Designing a minibinder against a CGNR zinc finger protein

The target is a zinc finger CGNR domain-containing protein from Actinomycetes.

Target sequence: MRPSVLTSARRAVAVINAFAGDPAPADLAAILRAHGEPDPVALTAEDVDALRAAAVLLREVFVAPDTDGAAAVLNRLLRERTGPLRLTTHGGATGWHPHLDHDDAPWDDWLIASSCLALAVLVWERGRPPGGSCAASRCGNVYLAQGSGIERRYCSRRCATRERVAAHRRARTAGPRAGRDGDDRLN

Starting binder: MSEDEQALQEAVEEVRRLANSDLTAEEAEAEFDKILEDFFAAGYDPVAYIMLMGMIDLLLTEVKEREQ

Here is the predicted structure of the unmutated complex.
């Protein structure tokens, strides 16, 4: 069974964020298994390099400044980086279903195709970017937008807290600048 | 807009309408299956079919979550 739209979108985010560090093949394999890929997930060093390049391309969707920008990146990736659609039974193992890549497609081609389709559905249904980049300074992570509720700005609660502390510290060093520049509103 | 894009837009609009109706998740799923089957039978571009499947997956998930 193919992963859901939300599972595929979450997988894209997890892979992109893994490459903010230097993941071992086993770390990436664990991410893929956590997001619906069955055992075995065997990744060579070459696969990791290809997935890193794919993550760079997919990240462009999340750093786009608005919905039109995100859609433009998705359209480009779907046009340039996916193969022609085909119907397959995977050699008789399943019923007929659509497929954008070969059963033995490289991991990067598979990741791009599955991620772009899921993110496109989200953009189309919600009318806004599917996610964004973390607002915390020095954080390179992306996040997936929520379906409802308060708009997300950070990849994690940790980043939100860290940035709140840093902003508070900056305000203390800037706000009470020698009384010459003082803000009457405090008096 | 192509005939395939227009058909996809119309199918998605009907799926949205049903997802926001009083249907149970079971009833909505049955209606979505019918819409998808009719869309496939009409022979539109496979990309349009995949997008409709994805939209149905997302909206049915939301219907099921509301029943909880």
């Amino acid at each position: 069974m193919r992963p859901s739209v939300l599972t595929s979108a979450r997988r894209a985010v997890a892979v992109i964020n893994a490459f903010a560090g230097d993941p071992a093949p086993a770390d990436l394999a664990a991410i893929l298994r956590a997001h619906g890929e069955p055992d075995p997930v065997a990744l060579t060093a070459e696969d990791v390099d290809a997935l890193r390049a794919a993550a760079v391309l997919l990240r462009e969707v999340f750093v786009a400044p608005d919905t039109d920008g995100a859609a433009a990146v998705l359209n480009r990736l779907l046009r340039e980086r996916t193969g022609p659609l085909r119907l397959t039974t995977h050699g008789g193992a399943t019923g007929w279903h659509p497929h954008l890549d070969h059963d033995d497609a490289p991991w990067d081609d598979w990741l791009i195709a599955s991620s772009c389709l899921a993110l496109a559905v989200l953009v189309w249904e919600r009318g806004r970017p599917p996610g964004g980049s973390c607002a915390a300074s020095r954080c390179g992570n992306v996040y997936l937008a929520q379906g409802s509720g308060i708009e997300r700005r950070y990849c994690s609660r940790r980043c939100a807290t860290r940035e709140r502390v840093a902003a508070h510290r900056r305000a203390r060093t800037a706000g009470p600048r020698a009384g010459r520049d003082g803000d009457d509103r405090l008096n | 807009m192509s005939e395939d894009e227009q058909a996809l837009q119309e199918a998605v609009e009907e799926v949205r309408r049903l997802a926001n109706s009083d249907l149970t998740a079971e009833e909505a799923e049955a209606e979505f299956d019918k819409i998808l089957e009719d869309f496939f039978a009409a022979g539109y571009d496979p990309v349009a079919y995949i997008m409709l499947m994805g939209m149905i997956d997302l909206l049915l998930t939301e219907v099921k979550e509301r029943e909880q």

Every structure and every effect on binding below is a computed prediction, plausible but never measured.

1. This variant swaps A to G at position 42 and L to H at position 59. A42, in the binder's second helix, has no lasting target contact, while L59, in the third, rests against the target's E125. The swaps are predicted to leave it a stronger binder, and it becomes the working design. G42 stays clear of the target, and H59 adds a hydrogen bond to E125. A polar partner probably suits that carboxylate better than leucine does, though the two swaps are not tested apart.

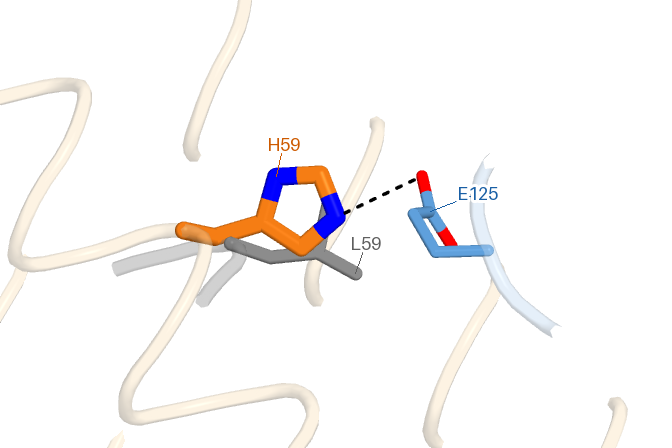
L to H at position 59 beside the target's E125, with the old side chain gray, the new one orange and target residues blue. Each close-up shows one of several predicted models, with close polar atoms joined by dashes; the discussion ignores those that don't recur across predictions.

2. Next come E to D at position 3, M to A at 53, G to M at 54 and M to I at 55. E3 is off the interface. On the target, M53 touches P98, G54 grazes V5 and V121, and M55 meets V121, W124 and E125. No effect on affinity is expected, so the working design stays. M54 reaches the target's V5, P98, L117 and V121, but A53 loses its contact, I55 loses V121, and the binder's V12, I50 and M51 each give up some packing. Gains and losses may simply cancel.

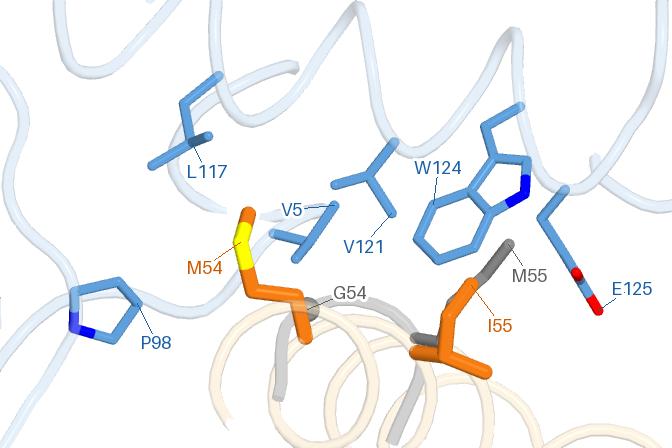
G to M at position 54 and M to I at 55, with the target's V5, P98, L117, V121, W124 and E125.

3. The swap is L to W at position 58, where the third-helix leucine nestles among the target's V5, L6, V121, L122 and E125. This variant is predicted to bind far less avidly than the working design and is dropped. The prediction cannot place it reliably on the target, so there are no new contacts to read. Tryptophan is probably too bulky for this largely hydrophobic pocket.

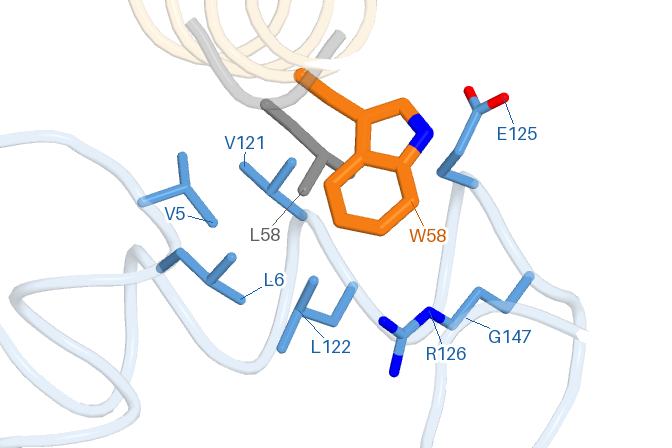
L to W at position 58, among the target's V5, L6, V121, L122, E125 and R126.

4. This variant combines R to K at position 16 with M to Y at 51. R16, in the first helix, forms a salt bridge with the target's E125, and M51 lies against the target's V121 and W124. The pair is predicted to make a much weaker binder, and neither is kept. No dependable binding arrangement emerges. Lysine keeps the charge but has less reach, and tyrosine is stiffer and more polar than methionine, so either could be responsible.

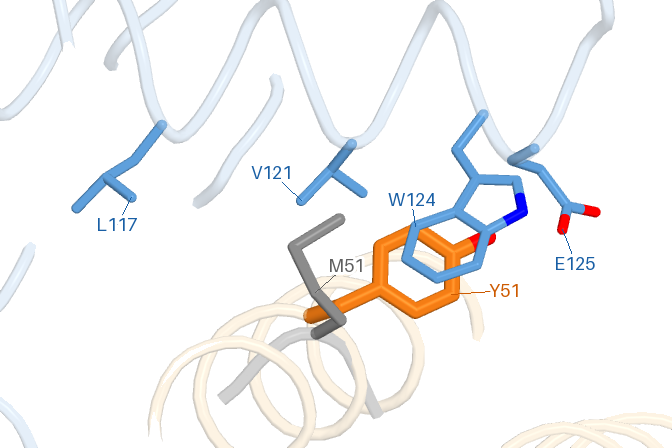
M to Y at position 51, with the target's L117, V121, W124 and E125.

5. The swaps are M to F at position 53, M to L at 55, L to M at 58 and E to P at 65. On the target, M53 touches P98, M55 covers V121, W124 and E125, L58 fills its pocket, and E65 forms a salt bridge with R10. The expected effect on affinity is strongly detrimental, and the variant is set aside. Its position on the target is uncertain. Proline removes a charge and tends to break helices, making it one suspect, but no swap is isolated here.

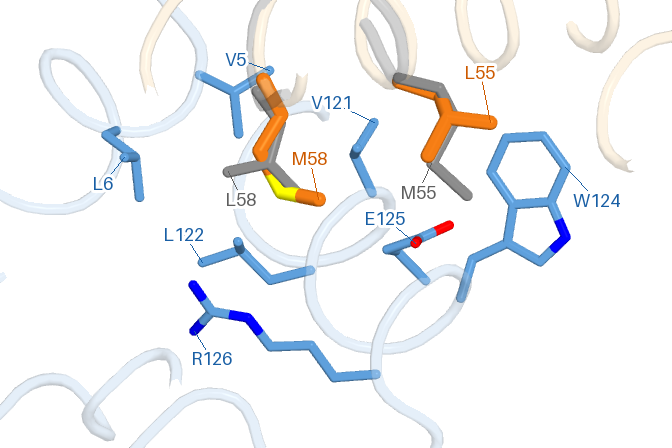
L to M at position 58 and M to L at 55, near the target's V5, L6, V121, L122, W124 and E125.

6. Here the swap is L to F at position 58, again replacing the leucine held by the target's V5, L6, V121, L122 and E125. The variant is predicted to bind less avidly than the working design, so leucine stays. F58 keeps V121, L122 and E125 and reaches the target's R126, but loses V5 and L6. The binder's E62 also loses its salt bridge with R126. The ring seems to fit the pocket poorly, though better than tryptophan.

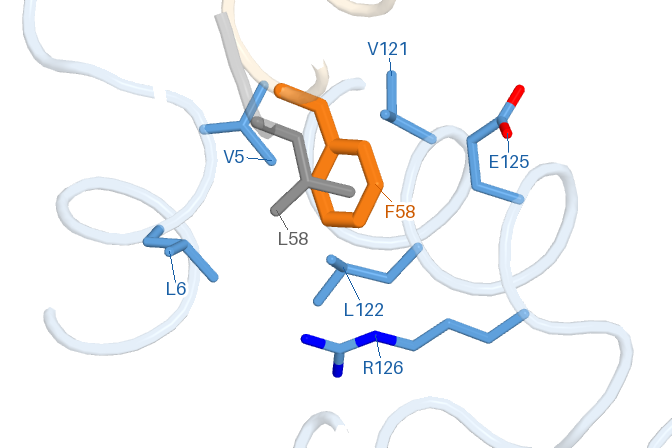
L to F at position 58, with the target's V5, L6, V121, L122, E125 and R126.

7. This variant swaps Y to H at position 49, a third-helix site with no consistent target contact in the current model. The change is expected to leave an equally good binder, and it is not adopted. H49 touches L87 on a strand of the target, but this peripheral contact apparently adds little.

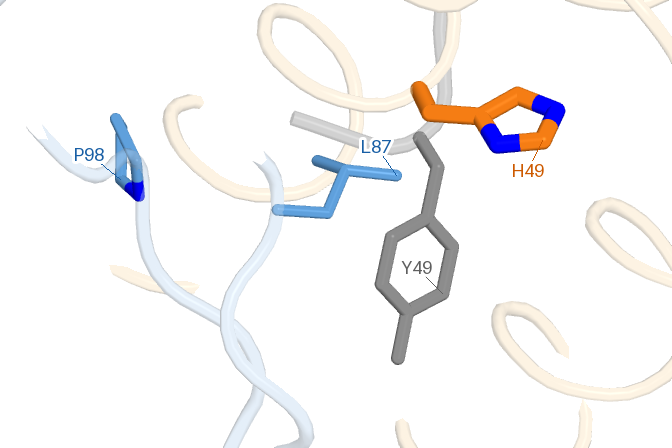
Y to H at position 49, near the target's L87 and P98.

8. The swap is E to A at position 10, in the first helix, where the glutamate does not engage the target. The predicted effect on affinity is beneficial, and A10 joins the working design. Alanine makes no target contact either, so contacts do not explain the gain. It may help by favoring the helix or by trimming the binder's negative charge.

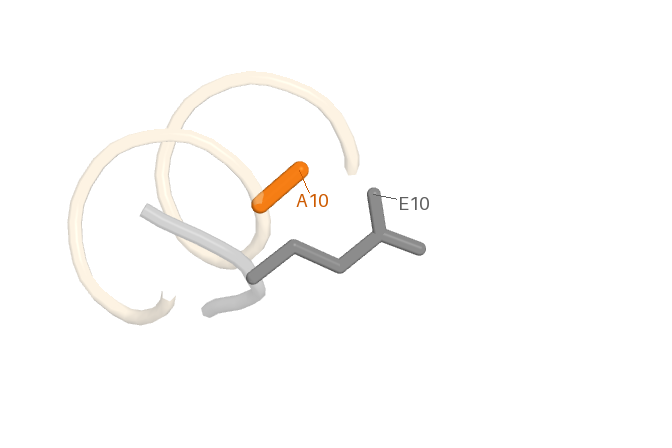
E to A at position 10, with no target residue close enough to draw.

9. This variant carries L to N at position 8, F to L at 40, Y to F at 49 and D to S at 57. On the target, L8 touches W124, F40 touches W96, and Y49 now meets L87 and W96. D57 sits against S4 and V5 and hydrogen bonds to the V5 backbone. The variant is expected to bind far less avidly than the working design and is discarded. No trustworthy complex is predicted. Putting polar asparagine against W124 is a plausible cause, but the swaps cannot be separated.

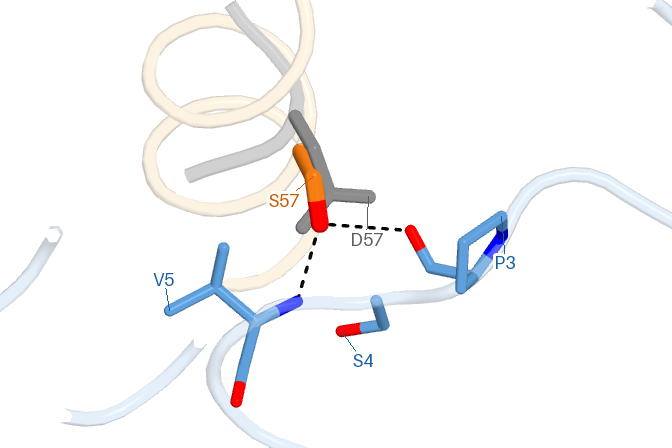
D to S at position 57, beside the target's P3, S4 and V5.

10. The swap is F to K at position 40, where the second-helix phenylalanine leans on the target's W96. It is expected to leave the binder about as good as before, so the working design keeps F40. Lysine loses the contact at no evident cost, which suggests that this aromatic pairing contributes little.

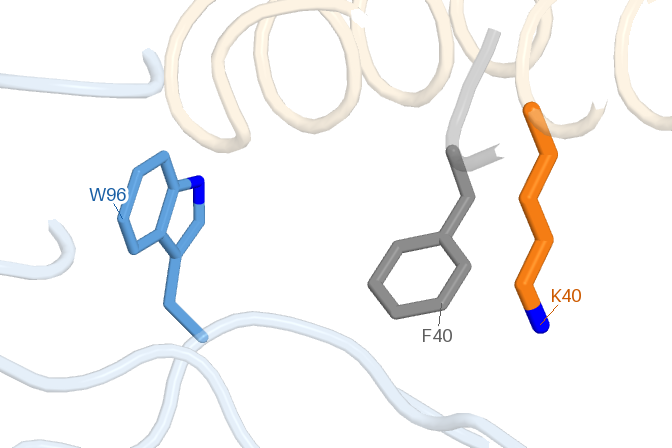
F to K at position 40, with the target's W96.

11. This variant swaps L to G at position 58, where leucine contacts the target's L6, V121, L122 and E125. The predicted effect on affinity is severely detrimental, and the swap is rejected. The binder no longer settles convincingly on the target. Glycine would empty the pocket and loosen the helix. Together with the aromatic swaps, this points to a site that needs a medium-sized hydrophobic side chain.

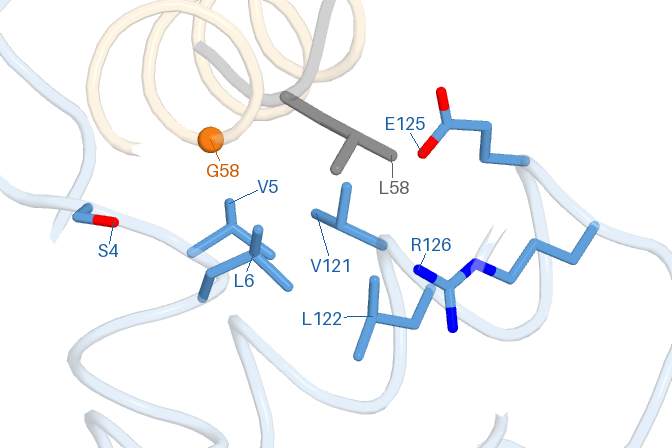
L to G at position 58, surrounded by the target's S4, V5, L6, V121, L122, E125 and R126.

12. The swaps are M to D at position 53 and D to S at 57. M53 currently touches the target's W96 and H97, while D57 meets its S4 and V5 and bonds to the V5 backbone. This variant is predicted to bind more avidly than the working design, and both swaps carry forward. D53 forms a salt bridge with the target's R2, and S57 keeps the S4 contact and the backbone bond. The binder's T61 gains a hydrogen bond to S4, L58 regains V5 and R16 packs against E125, although M51 loses the target's A120. The pair may seat the third helix better along the target's N-terminal stretch. It also suggests that S57 alone did not sink variant 9.

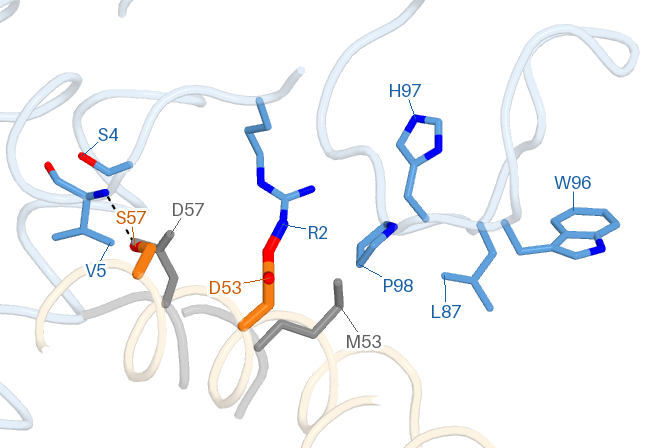
D to S at position 57 and M to D at 53, with the target's R2, S4, V5, W96, H97 and P98.

13. The swap is M to L at position 55, where methionine spans the target's V121, W124 and E125. It is predicted to give a stronger binder and enters the working design. L55 keeps W124 and E125 but loses V121, so added contact is not the explanation. Leucine is less flexible and sits well in helices, which may help. Variant 5 probably suffered from its other swaps.

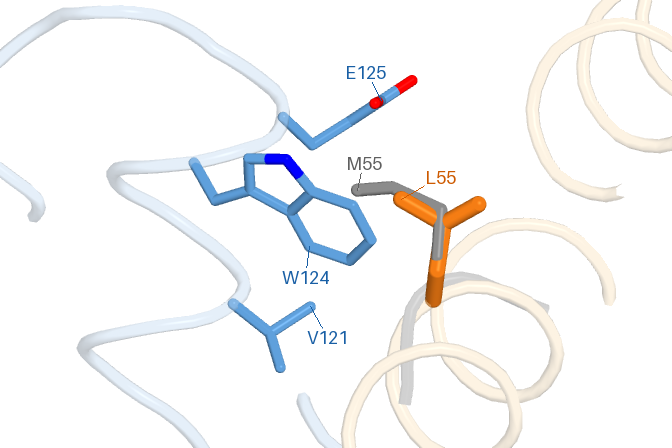
M to L at position 55, against the target's V121, W124 and E125.

14. This variant pairs M to K at position 51 with D to N at 53. M51 rests on the target's V121 and W124, and D53 holds the salt bridge to the target's R2. The expected effect on affinity is strongly detrimental, so the working design is unchanged. The prediction finds no reliable fit. Lysine brings a charge onto a hydrophobic patch, a likely source of trouble, though asparagine also gives up the charge that pairs with R2.

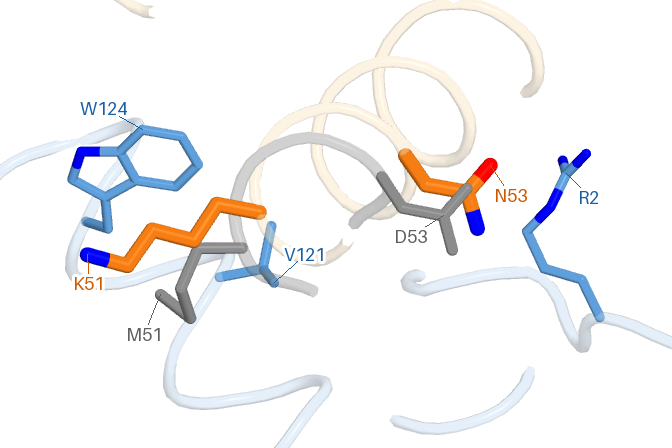
M to K at position 51 and D to N at 53, with the target's R2, V121 and W124.

15. The swaps are D to S at position 4, V to A at 12, D to N at 53 and T to D at 61. D4 is off the interface. On the target, V12 touches W124, D53 pairs with R2, and T61 hydrogen bonds to S4 and touches L6. The variant is predicted to bind more avidly than the working design and replaces it. The binder's S4 makes no contact, A12 still meets W124, D61 keeps threonine's contacts, and N53 only brushes R2. These contacts do not explain the gain, and no single swap can be credited. The R2 salt bridge does look dispensable, which points to K51 as the problem in variant 14.

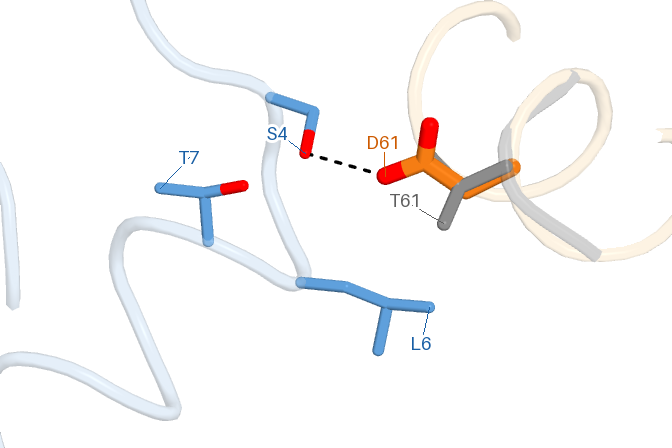
T to D at position 61, near the target's S4, L6 and T7.

Variant 15 is the best design overall, with a confidently modelled interface and far better predicted binding than the start. It differs from the starting binder by S4, A10, A12, G42, N53, L55, S57, H59 and D61.

Final binder: MSESEQALQAAAEEVRRLANSDLTAEEAEAEFDKILEDFFAGGYDPVAYIMLNGLISLHLDEVKEREQ

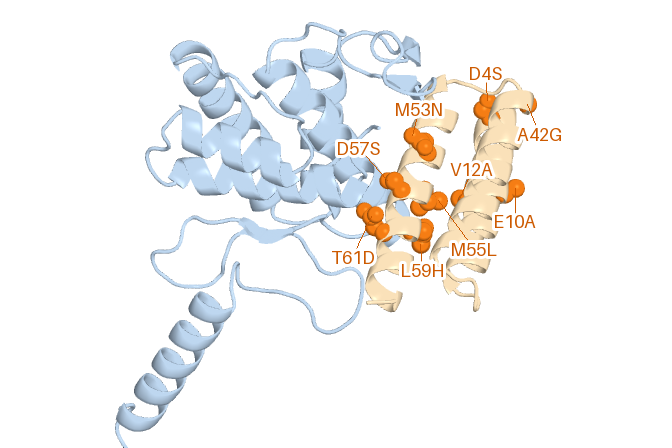
The whole final complex, with the target pale blue, the binder pale orange and side chains that differ from the start as orange spheres.

The predictions favor a binder whose third helix lays medium-sized hydrophobic side chains on the target. Leucine at 58 fits among the target's V5, L6, L122 and E125, and methionine at 51 covers V121 and W124. Leucine is preferred to methionine at 55, and the binder's L8 and A12 also meet W124. I50, never varied, contacts the target's L85, P98 and L117.

Around this core, the predictions favor polar partners. The binder's R16 and H59 engage the target's E125, while S57 and D61 hydrogen bond to the target's V5 backbone and S4, respectively. The binder's E62 and E65 pair with the target's R126 and R10. Positions 40 and 49 look tolerant, and position 53 can be polar without being charged.

The predictions argue most clearly against aromatics or glycine at 58. Tyrosine or lysine at 51, lysine at 16, asparagine at 8 and proline at 65 also look risky, though each appears only alongside other swaps.